# Fitting a nanobody to an Acinetobacter GGDEF domain

Helices and loops meet at the site studied here, on a GGDEF domain-containing protein from Acinetobacter, and put nonpolar, polar and charged groups side by side. A binder must cover the nonpolar surface while finding partners for any polar groups it takes away from water. All structures and changes in binding below come from computation, with none measured.

Target: MLNIFKNNQFRHNSALIFIDNNKFKAINDHYGHLAGDAVLREMANRLMQSVRQEDFISRLGGDEFAIILHTIHHSDHLQTIAEGLLASCDEPLDFNGQLIHFSFSLGIAFSQFADNPDDLVMQADQAMYKA

Starting nanobody: QVQLQESGGGLVQAGGSLRLSCAASGNTFSNNVMGWYRQAPGKEREFVAAIYRNGTAAYADSVKGRFTISRDNAKNTVYLQMNSLKPEDTAVYYCASGWGEYWGQGTQVTVSS

This is the structural model for those sequences.
Amino acid sequence: MLNIFKNNQFRHNSALIFIDNNKFKAINDHYGHLAGDAVLREMANRLMQSVRQEDFISRLGGDEFAIILHTIHHSDHLQTIAEGLLASCDEPLDFNGQLIHFSFSLGIAFSQFADNPDDLVMQADQAMYKA
Amino acid sequence: QVQLQESGGGLVQAGGSLRLSCAASGNTFSNNVMGWYRQAPGKEREFVAAIYRNGTAAYADSVKGRFTISRDNAKNTVYLQMNSLKPEDTAVYYCASGWGEYWGQGTQVTVSS
């Protein structure tokens, strides 16, 4: 997956976003595995609805996702995108009559500040860790 | 590539209603999230509402229940219905495509007490 990004997706004026569900283990522990699976499916759907058709989203495994954005000229645009993505989880998930609130954290790296694809991935991962 | 033009702003008394329109031209309107932001004098631009490609919407807490965003893909137009307007809603309202990839010029909304 990340090798495809490095070979085919790294471009100037692009960005990489890593996404991790907050407290996903606690959701599974409290509501059960079926509810946790529903949260991940809903999170994936909301993220897909939030990006442009040309942007790329992939599930990395577990509760983690990655987004590649294109045509990003300024960091202010990245901040506006990040805020919009975070707002997508404002509505709780209705799972069999239970309202489950969930959220996620973002790690963002801008291609203009990276030397190569490996550096871009490292910067996004570090940004996620510090969040 | 995309041009956004807002209309429908104006002066209205508190408690009144206005409907803003944003006509989009250029690339694929229906493939993007569309949104409204506002900026009062001396303040930073703030999020108001967004409508996703599938028609679902998100709202800032300050406008939930009073404002409704909608879209008409056949007309490449997004709307903001603003009800129960308050003086604190006074601002320039901006239409945005792709979370601010493209911005309109803005339309003034003034709510008098």
């Amino acid at each position: 997956m990340l090798n495809i990004f490095k070979n085919n997706q790294f471009r100037h004026n692009s960005a990489l976003i890593f996404i991790d569900n907050n407290k996903f283990k606690a959701i599974n522990d409290h509501y059960g595995h079926l509810a946790g699976d529903a949260v991940l499916r809903e999170m994936a759907n909301r993220l897909m609805q939030s990006v442009r058709q040309e942007d790329f989203i992939s599930r990395l495994g577990g509760d983690e996702f990655a987004i590649i954005l294109h045509t990003i000229h300024h960091s202010d645009h990245l901040q506006t995108i990040a805020e919009g993505l975070l707002a997508s989880c404002d509505e709780p998930l209705d799972f069999n009559g239970q309202l489950i609130h969930f959220s996620f954290s973002l790690g963002i790296a801008f291609s203009q500040f990276a030397d190569n694809p490996d550096d871009l991935v490292m910067q996004a991962d570090q940004a996620m860790y510090k969040a | 590539q995309v041009q956004l033009q807002e209309s429908g702003g104006g002066l209205v008394q508190a408690g009144g209603s206005l409907r803003l329109s944003c006509a989009a031209s250029g690339n694929t309107f229906s493939n993007n999230v569309m949104g409204w932001y506002r900026q009062a004098p001396g303040k930073e631009r703030e999020f108001v509402a967004a409508i996703y490609r599938n028609g679902t919407a998100a709202y800032a807490d300050s406008v939930k229940g009073r404002f409704t965003i909608s879209r008409d893909n056949a007309k490449n137009t997004v709307y903001l219905q603003m009800n129960s307007l308050k003086p604190e809603d006074t601002a320039v309202y901006y239409c945005a495509s792709g979370w601010g990839e493209y911005w309109g010029q803005g339309t003034q909304v003034t709510v008098s007490s």

Numbering is sequential along each chain, without an antibody scheme. Every change is in the nanobody, and each mutant is compared with the parent, the best design so far.

## CDR1 and the edges of the site

Problem: In CDR1, Asn31 only grazes the target's Gln53. What does p.Asn31Tyr do?

Solution: The mutant comes out far behind in the prediction, with no reliable pose. So slight an original contact does not explain the loss.

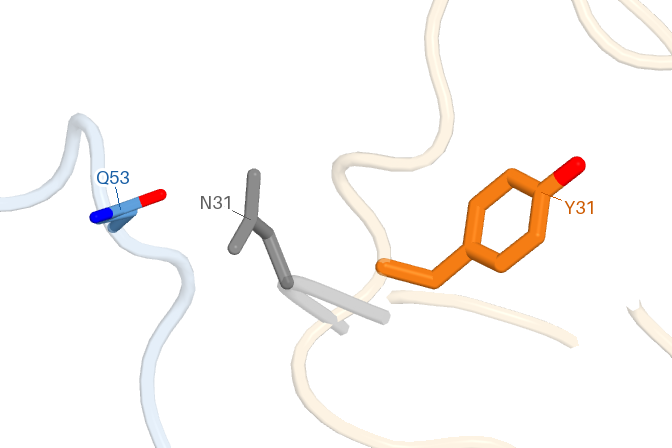
The change p.Asn31Tyr, overlaid on the parent's pose near target Gln53, with the old side chain gray, the new one orange and target residues blue. These views use one predicted model apiece and draw its polar contacts as dashes; only those that persist from model to model count as bonds in the text.

Problem: Asn31, Val33 (CDR1) and Gly100 (CDR3) brush the target's Gln53, Ser50 and His77, respectively. How does p.Asn31Glu + p.Val33Tyr + p.Gly100Ser fare?

Solution: The modelled interface deteriorates sharply, and the nanobody has no dependable placement. Tyrosine may crowd position 33, but the three effects cannot be separated.

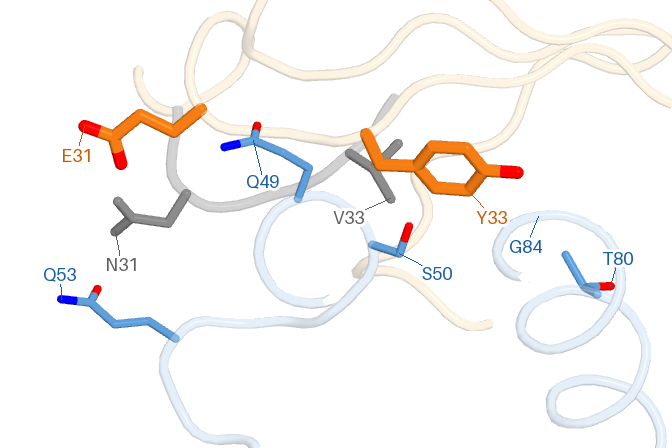
The changes p.Val33Tyr and p.Asn31Glu, with target Gln49, Ser50 and Gln53.

## CDR3, CDR2 and the surface around target Arg52

Problem: Asn54 (CDR2) and Gly98 (CDR3) hydrogen-bond through their backbones to target Gln49 and His77, respectively. Glu101 (CDR3) contacts that histidine and forms a salt bridge with target Arg52, close to the like-charged target Glu54. What follows from p.Asn54Leu + p.Gly98Lys + p.Glu101Asp?

Solution: This mutant falls far behind in the prediction, its pose uncertain. Lysine near the target's arginine could be repelled, though no change is tested alone.

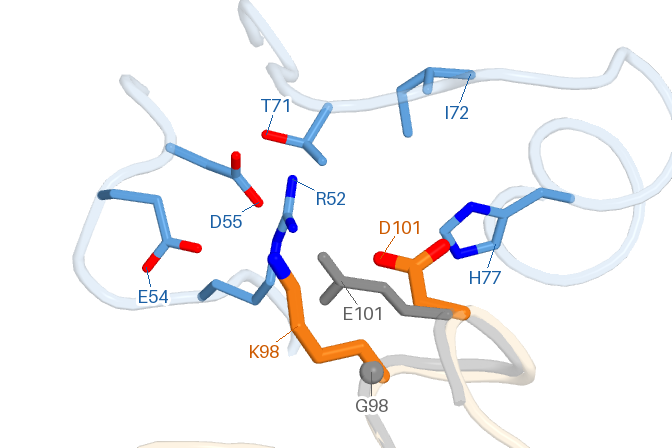
The changes p.Glu101Asp and p.Gly98Lys on the parent's pose, near target Arg52, Glu54 and His77.

Problem: Gly98 offers target His77 only a backbone hydrogen bond. What is the effect of p.Gly98His?

Solution: The modelled interface improves, and the mutant becomes the parent. His98 keeps the bond and rests its ring on target Val51 and Arg52. The nanobody's Arg53 gains a hydrogen bond to the Val51 backbone, its Lys64 pairs with target Glu91, and its Glu101 no longer lies close to target Glu54. Added packing and reduced repulsion probably both help.

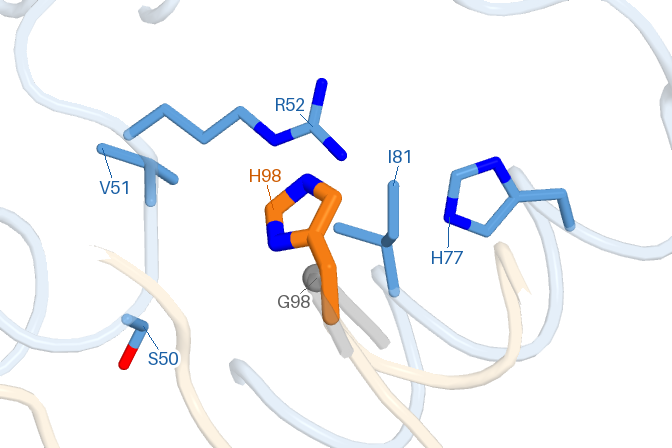
The change p.Gly98His, with target Val51, Arg52 and His77.

Problem: Arg53, in CDR2, now hydrogen-bonds to the backbone of target Met48 and Val51. How does p.Arg53Trp compare?

Solution: It lands well behind in the prediction. Trp53 makes just a backbone hydrogen bond to target Gln49, while the nanobody's Asn54 loses its own bond there and Lys64 loses its salt bridge. An indole probably cannot replace arginine's flexible reach and multiple hydrogen-bond donors.

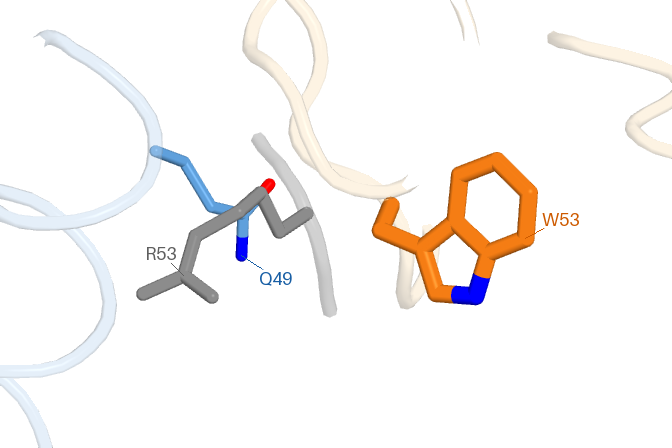
The change p.Arg53Trp near target Gln49, with the parent overlaid on the mutant's pose.

## The CDR loops around target Ser50

Problem: Val33 sits against target Ser50, Arg53 bonds to the target backbone, and Gly100 skims target His77. What happens with p.Val33Tyr + p.Arg53Leu + p.Gly100His?

Solution: The modelled interface deteriorates badly, leaving no trustworthy pose. Leucine cannot supply arginine's side-chain hydrogen bonds, and either new ring might add crowding.

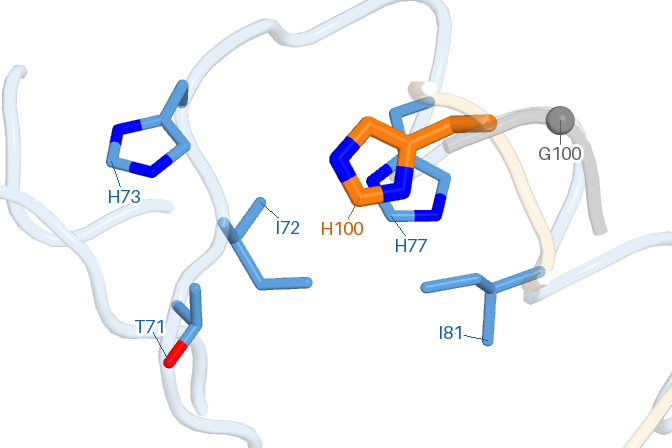
The change p.Gly100His on the parent's pose, near target His73, His77 and Ile81.

Problem: Val33 and Gly100 have those same contacts, and Ala58 (CDR2) lightly touches target Ala87. Where does p.Val33Leu + p.Ala58Leu + p.Gly100Ser stand?

Solution: It comes out far behind in the prediction and binds in a different modelled pose. Leu33 lies against target Ser50, Val51 and Arg52, with a backbone bond to Gln49. Leu58 meets target His77, Thr80 and Ile81, and Ser100 meets target Gln53. The larger side chains may not fit the original arrangement, and the new contacts evidently do not compensate.

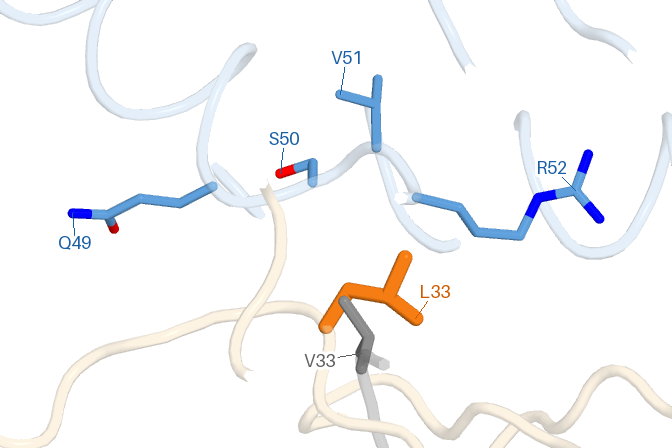
The change p.Val33Leu, with target Gln49, Ser50, Val51 and Arg52.

Problem: Asn31 still hardly reaches target Gln53. What comes of p.Asn31Leu?

Solution: The modelled interface deteriorates greatly, with no settled pose. As with tyrosine, the contacts offer no explanation, so the cause may lie in the shape of CDR1.

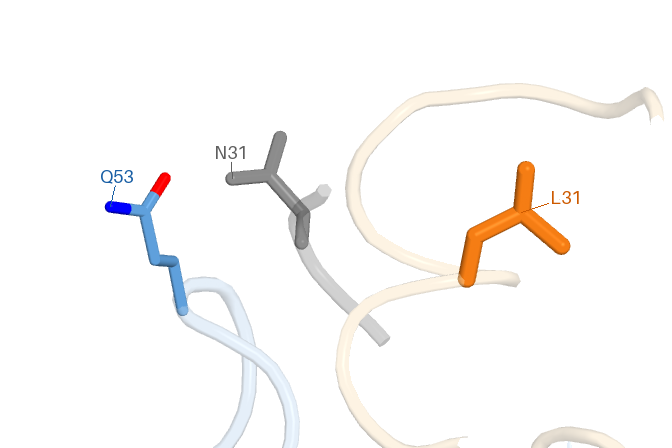
The change p.Asn31Leu on the parent's pose, beside target Gln53.

Problem: Asn31 grazes target Gln53, Val33 covers target Ser50, and Arg53 bonds to target Met48 and Val51. What is expected of p.Asn31Val + p.Val33Asp + p.Arg53Thr?

Solution: The prediction puts it far behind and cannot place it reliably. Aspartate might bury an unpaired charge, and threonine is probably too short for arginine's bonds.

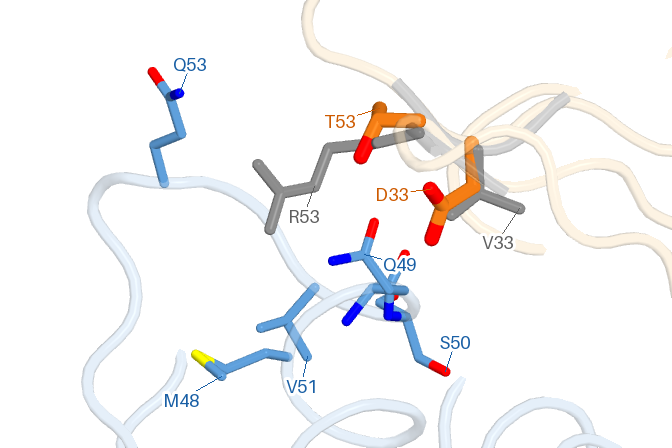
The changes p.Arg53Thr and p.Val33Asp on the parent's pose, near target Met48, Ser50 and Val51.

## CDR2 and CDR3 against the helices

Problem: Arg53 holds the target backbone, Gly100 brushes target His77, and Glu101 touches that histidine while pairing with target Arg52. How does p.Arg53Asn + p.Gly100Leu + p.Glu101Asp perform?

Solution: Its modelled interface deteriorates severely, and its pose is unresolved. Shortening residue 53 or enlarging residue 100 could be responsible, while the aspartate's share is unknown.

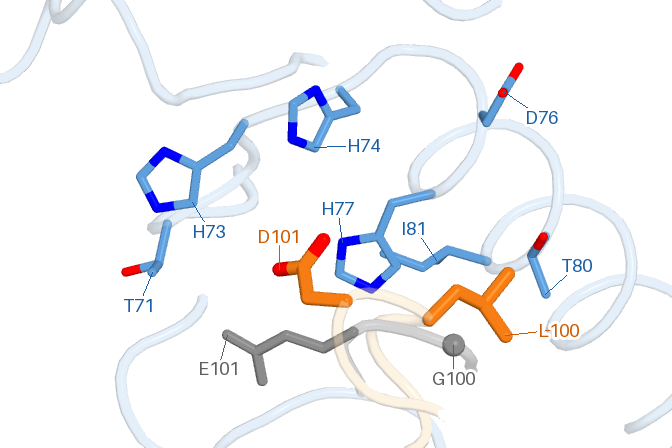
The changes p.Glu101Asp and p.Gly100Leu on the parent's pose, near target Thr71, His73 and His77.

Problem: In CDR2, Tyr52 lies on target Gln49, Ser50 and Ser88, and Asn54 touches and bonds to that glutamine. Gly100 skims target His77. What does p.Tyr52Phe + p.Asn54Lys + p.Gly100Ala give?

Solution: The mutant ends up far behind in the prediction, without a credible pose. Removing the tyrosine hydroxyl may matter on this polar surface, but either other change could be the cause.

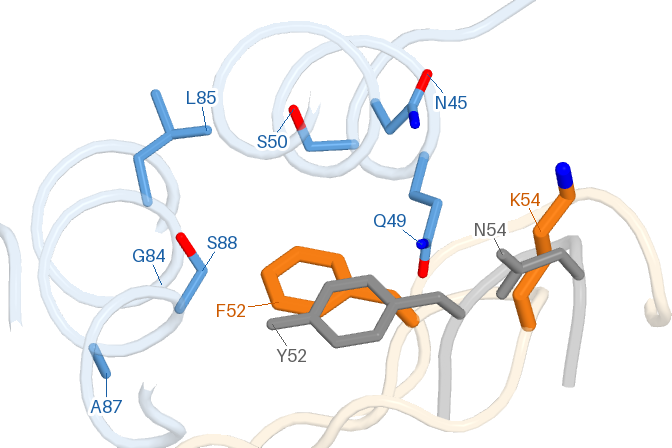
The changes p.Tyr52Phe and p.Asn54Lys, with target Gln49, Ser50 and Ser88.

## Contacts along the target loop and its neighbors

Problem: Asn31 and Asn32, both in CDR1, make only glancing contact with target Gln53 and Arg52, respectively. What is the result of p.Asn31Pro + p.Asn32Glu?

Solution: The mutant comes out ahead in the prediction, and both changes are kept. Glu32 forms a salt bridge with target Arg52, while Pro31 has no lasting target contact. The nanobody's Tyr52 gains a hydrogen bond to the backbone of target Gly84, though Lys64 loses target Glu91. The charge pair may help, as may proline's stiffening of the loop.

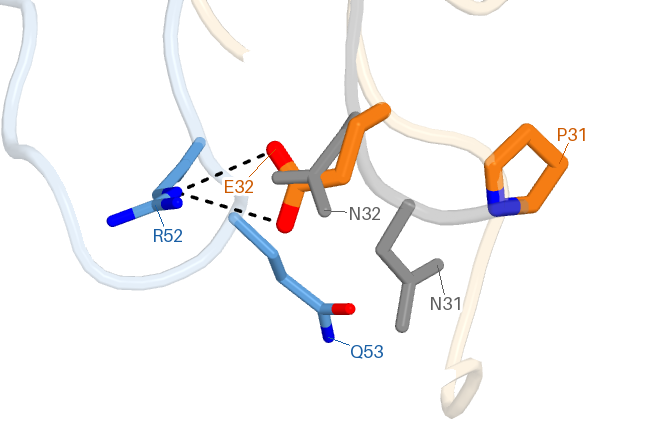
The changes p.Asn32Glu and p.Asn31Pro, with target Arg52 and Gln53.

Problem: Trp99 (CDR3) covers target Ser50, Thr80, Ile81 and Gly84 and hydrogen-bonds to the Ser50 backbone. Arg53 retains its bonds to target Met48 and Val51. What about p.Arg53Trp + p.Trp99Phe?

Solution: The modelled interface deteriorates steeply, and no pose is convincing. Phenylalanine lacks tryptophan's ring NH and some of its area. However, p.Arg53Trp is already costly alone in an earlier parent, so the effect at position 99 is unclear.

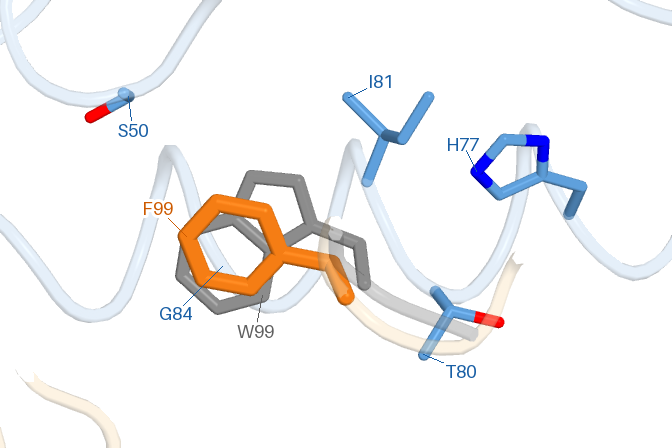
The change p.Trp99Phe on the parent's pose, near target Ser50, Thr80, Ile81 and Gly84.

Problem: Val33 rests on target Ser50. His98 lies on target Val51 and Arg52 with a backbone bond to His77, and Glu101 touches the same histidine and pairs with the arginine. How does p.Val33Pro + p.His98Gly + p.Glu101Asp turn out?

Solution: The modelled interface improves, making this the new parent. Pro33 covers both Ser50 and Val51 of the target, and Gly98 keeps the backbone bond. Asp101 holds the salt bridge and lies against target Arg52 and His77, although near the like-charged Glu54. The nanobody's Glu32 trades its salt bridge for packing and a backbone-directed hydrogen bond at target Gln53, and its Arg53 lets go of target Val51. Proline may take over the histidine's covering of that valine, but the gain belongs to the three changes together.

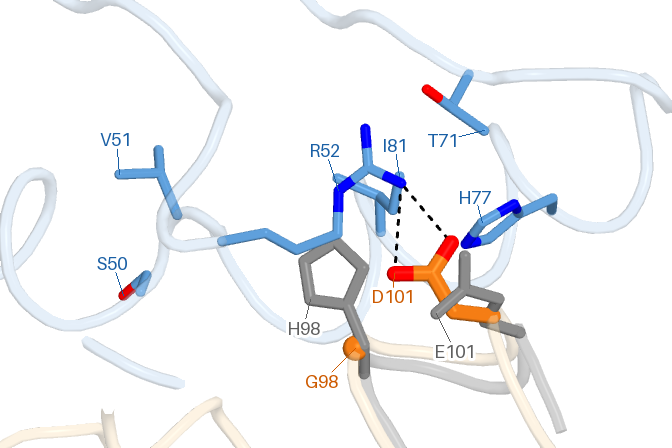
The changes p.Glu101Asp and p.His98Gly, with target Val51, Arg52 and His77.

Problem: Arg53 now leans on target Gln49, and their backbones share a hydrogen bond. What does p.Arg53Met do?

Solution: In the prediction it drops far behind. Met53 keeps the packing but loses the bond, and the nanobody's Glu32 stops packing against target Gln53. Since methionine is also long and flexible, arginine's charged, polar tip probably helps position the loops.

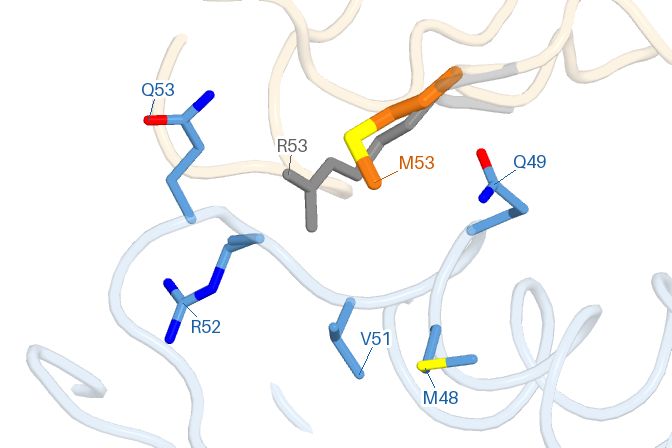
The change p.Arg53Met, with target Met48, Gln49 and Val51.

Problem: Ser30 (CDR1) and Gly100 just reach target Gln53 and His77, respectively, while Asp101 pairs with target Arg52 near Glu54. How does p.Ser30Asn + p.Gly100Asp + p.Asp101Asn compare?

Solution: The modelled interface deteriorates considerably as the pose shifts. Asn30 makes no stable contact, Asp100 hydrogen-bonds to target His73, His74 and His77, and Asn101 reduces the salt bridge to a hydrogen bond. The nanobody's Trp99 gains target Val51, but its Tyr52 and Gly98 lose their bonds to target Ser88 and His77, and its Arg53 stops packing on target Gln49. The new bonds seem to come at the expense of better ones.

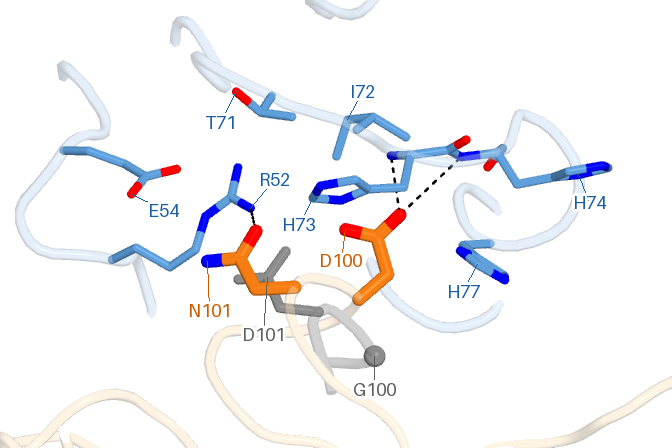
The changes p.Asp101Asn and p.Gly100Asp, with target Arg52, His73, His74 and His77.

Problem: Glu32 lies against target Arg52 and Gln53 and hydrogen-bonds to the latter's backbone. What is the effect of p.Glu32Asn?

Solution: The mutant comes out about level in the prediction, so the parent stays. Asn32 keeps the arginine contact and the hydrogen bond, suggesting that a neutral polar group suffices in this setting.

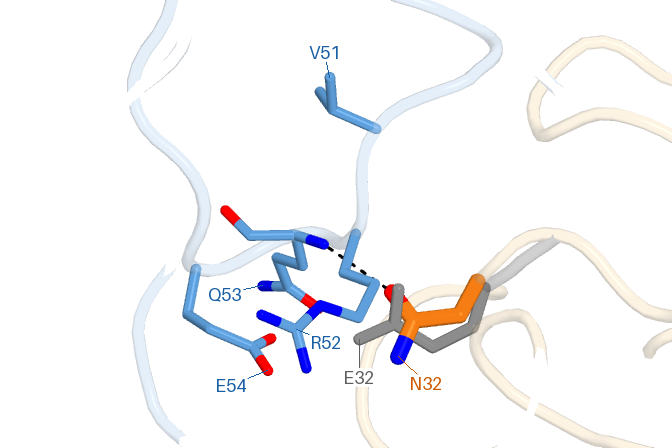
The change p.Glu32Asn, with target Arg52 and Gln53.

## What this target wants

The best design carries p.Asn31Pro + p.Asn32Glu + p.Val33Pro + p.Glu101Asp. It comes out far ahead of the start in the prediction, with a confidently modelled interface.

Final nanobody: QVQLQESGGGLVQAGGSLRLSCAASGNTFSPEPMGWYRQAPGKEREFVAAIYRNGTAAYADSVKGRFTISRDNAKNTVYLQMNSLKPEDTAVYYCASGWGDYWGQGTQVTVSS

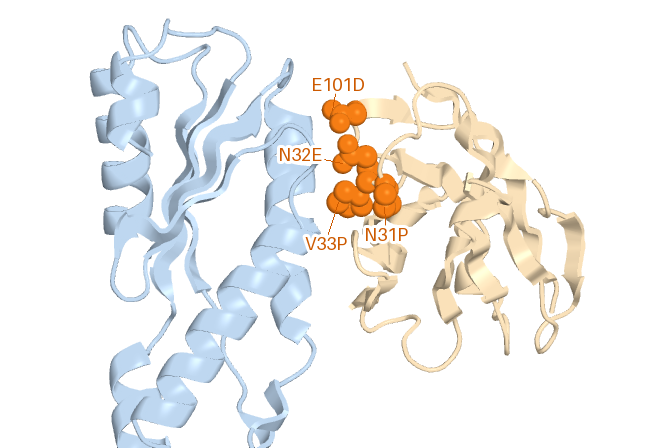
The whole final complex, with the target pale blue, the nanobody pale orange and side chains that differ from the start as orange spheres.

The predictions favor aromatic cover for the target's helices. The nanobody's Trp99 spans target Thr80, Ile81 and Gly84, and its Tyr52 spans target Gln49, Ser50 and Ser88, each also hydrogen-bonding to target backbone. Neither is tested alone. In CDR2, Arg53 and Asn54 hold target Gln49, and the arginine is strongly preferred to tryptophan or methionine. At the margins, the nanobody's Tyr37, Ala58 and Lys64 meet target Thr80, Ala87 and Asp90, respectively.

Along the target loop, the predictions favor an acid at nanobody position 101 for target Arg52, a polar residue at 32, and compact prolines at 31 and 33, whose separate contributions are unknown. Position 98 keeps its backbone bond to target His77 as either histidine or glycine.

They disfavor tyrosine or leucine at 31 and hydrophobic replacements at 53. Mutants with tyrosine, leucine or aspartate at 33, or anything but glycine at 100, also fall behind, though always alongside other changes. Here, new contacts that displace the pose come with weaker predicted binding.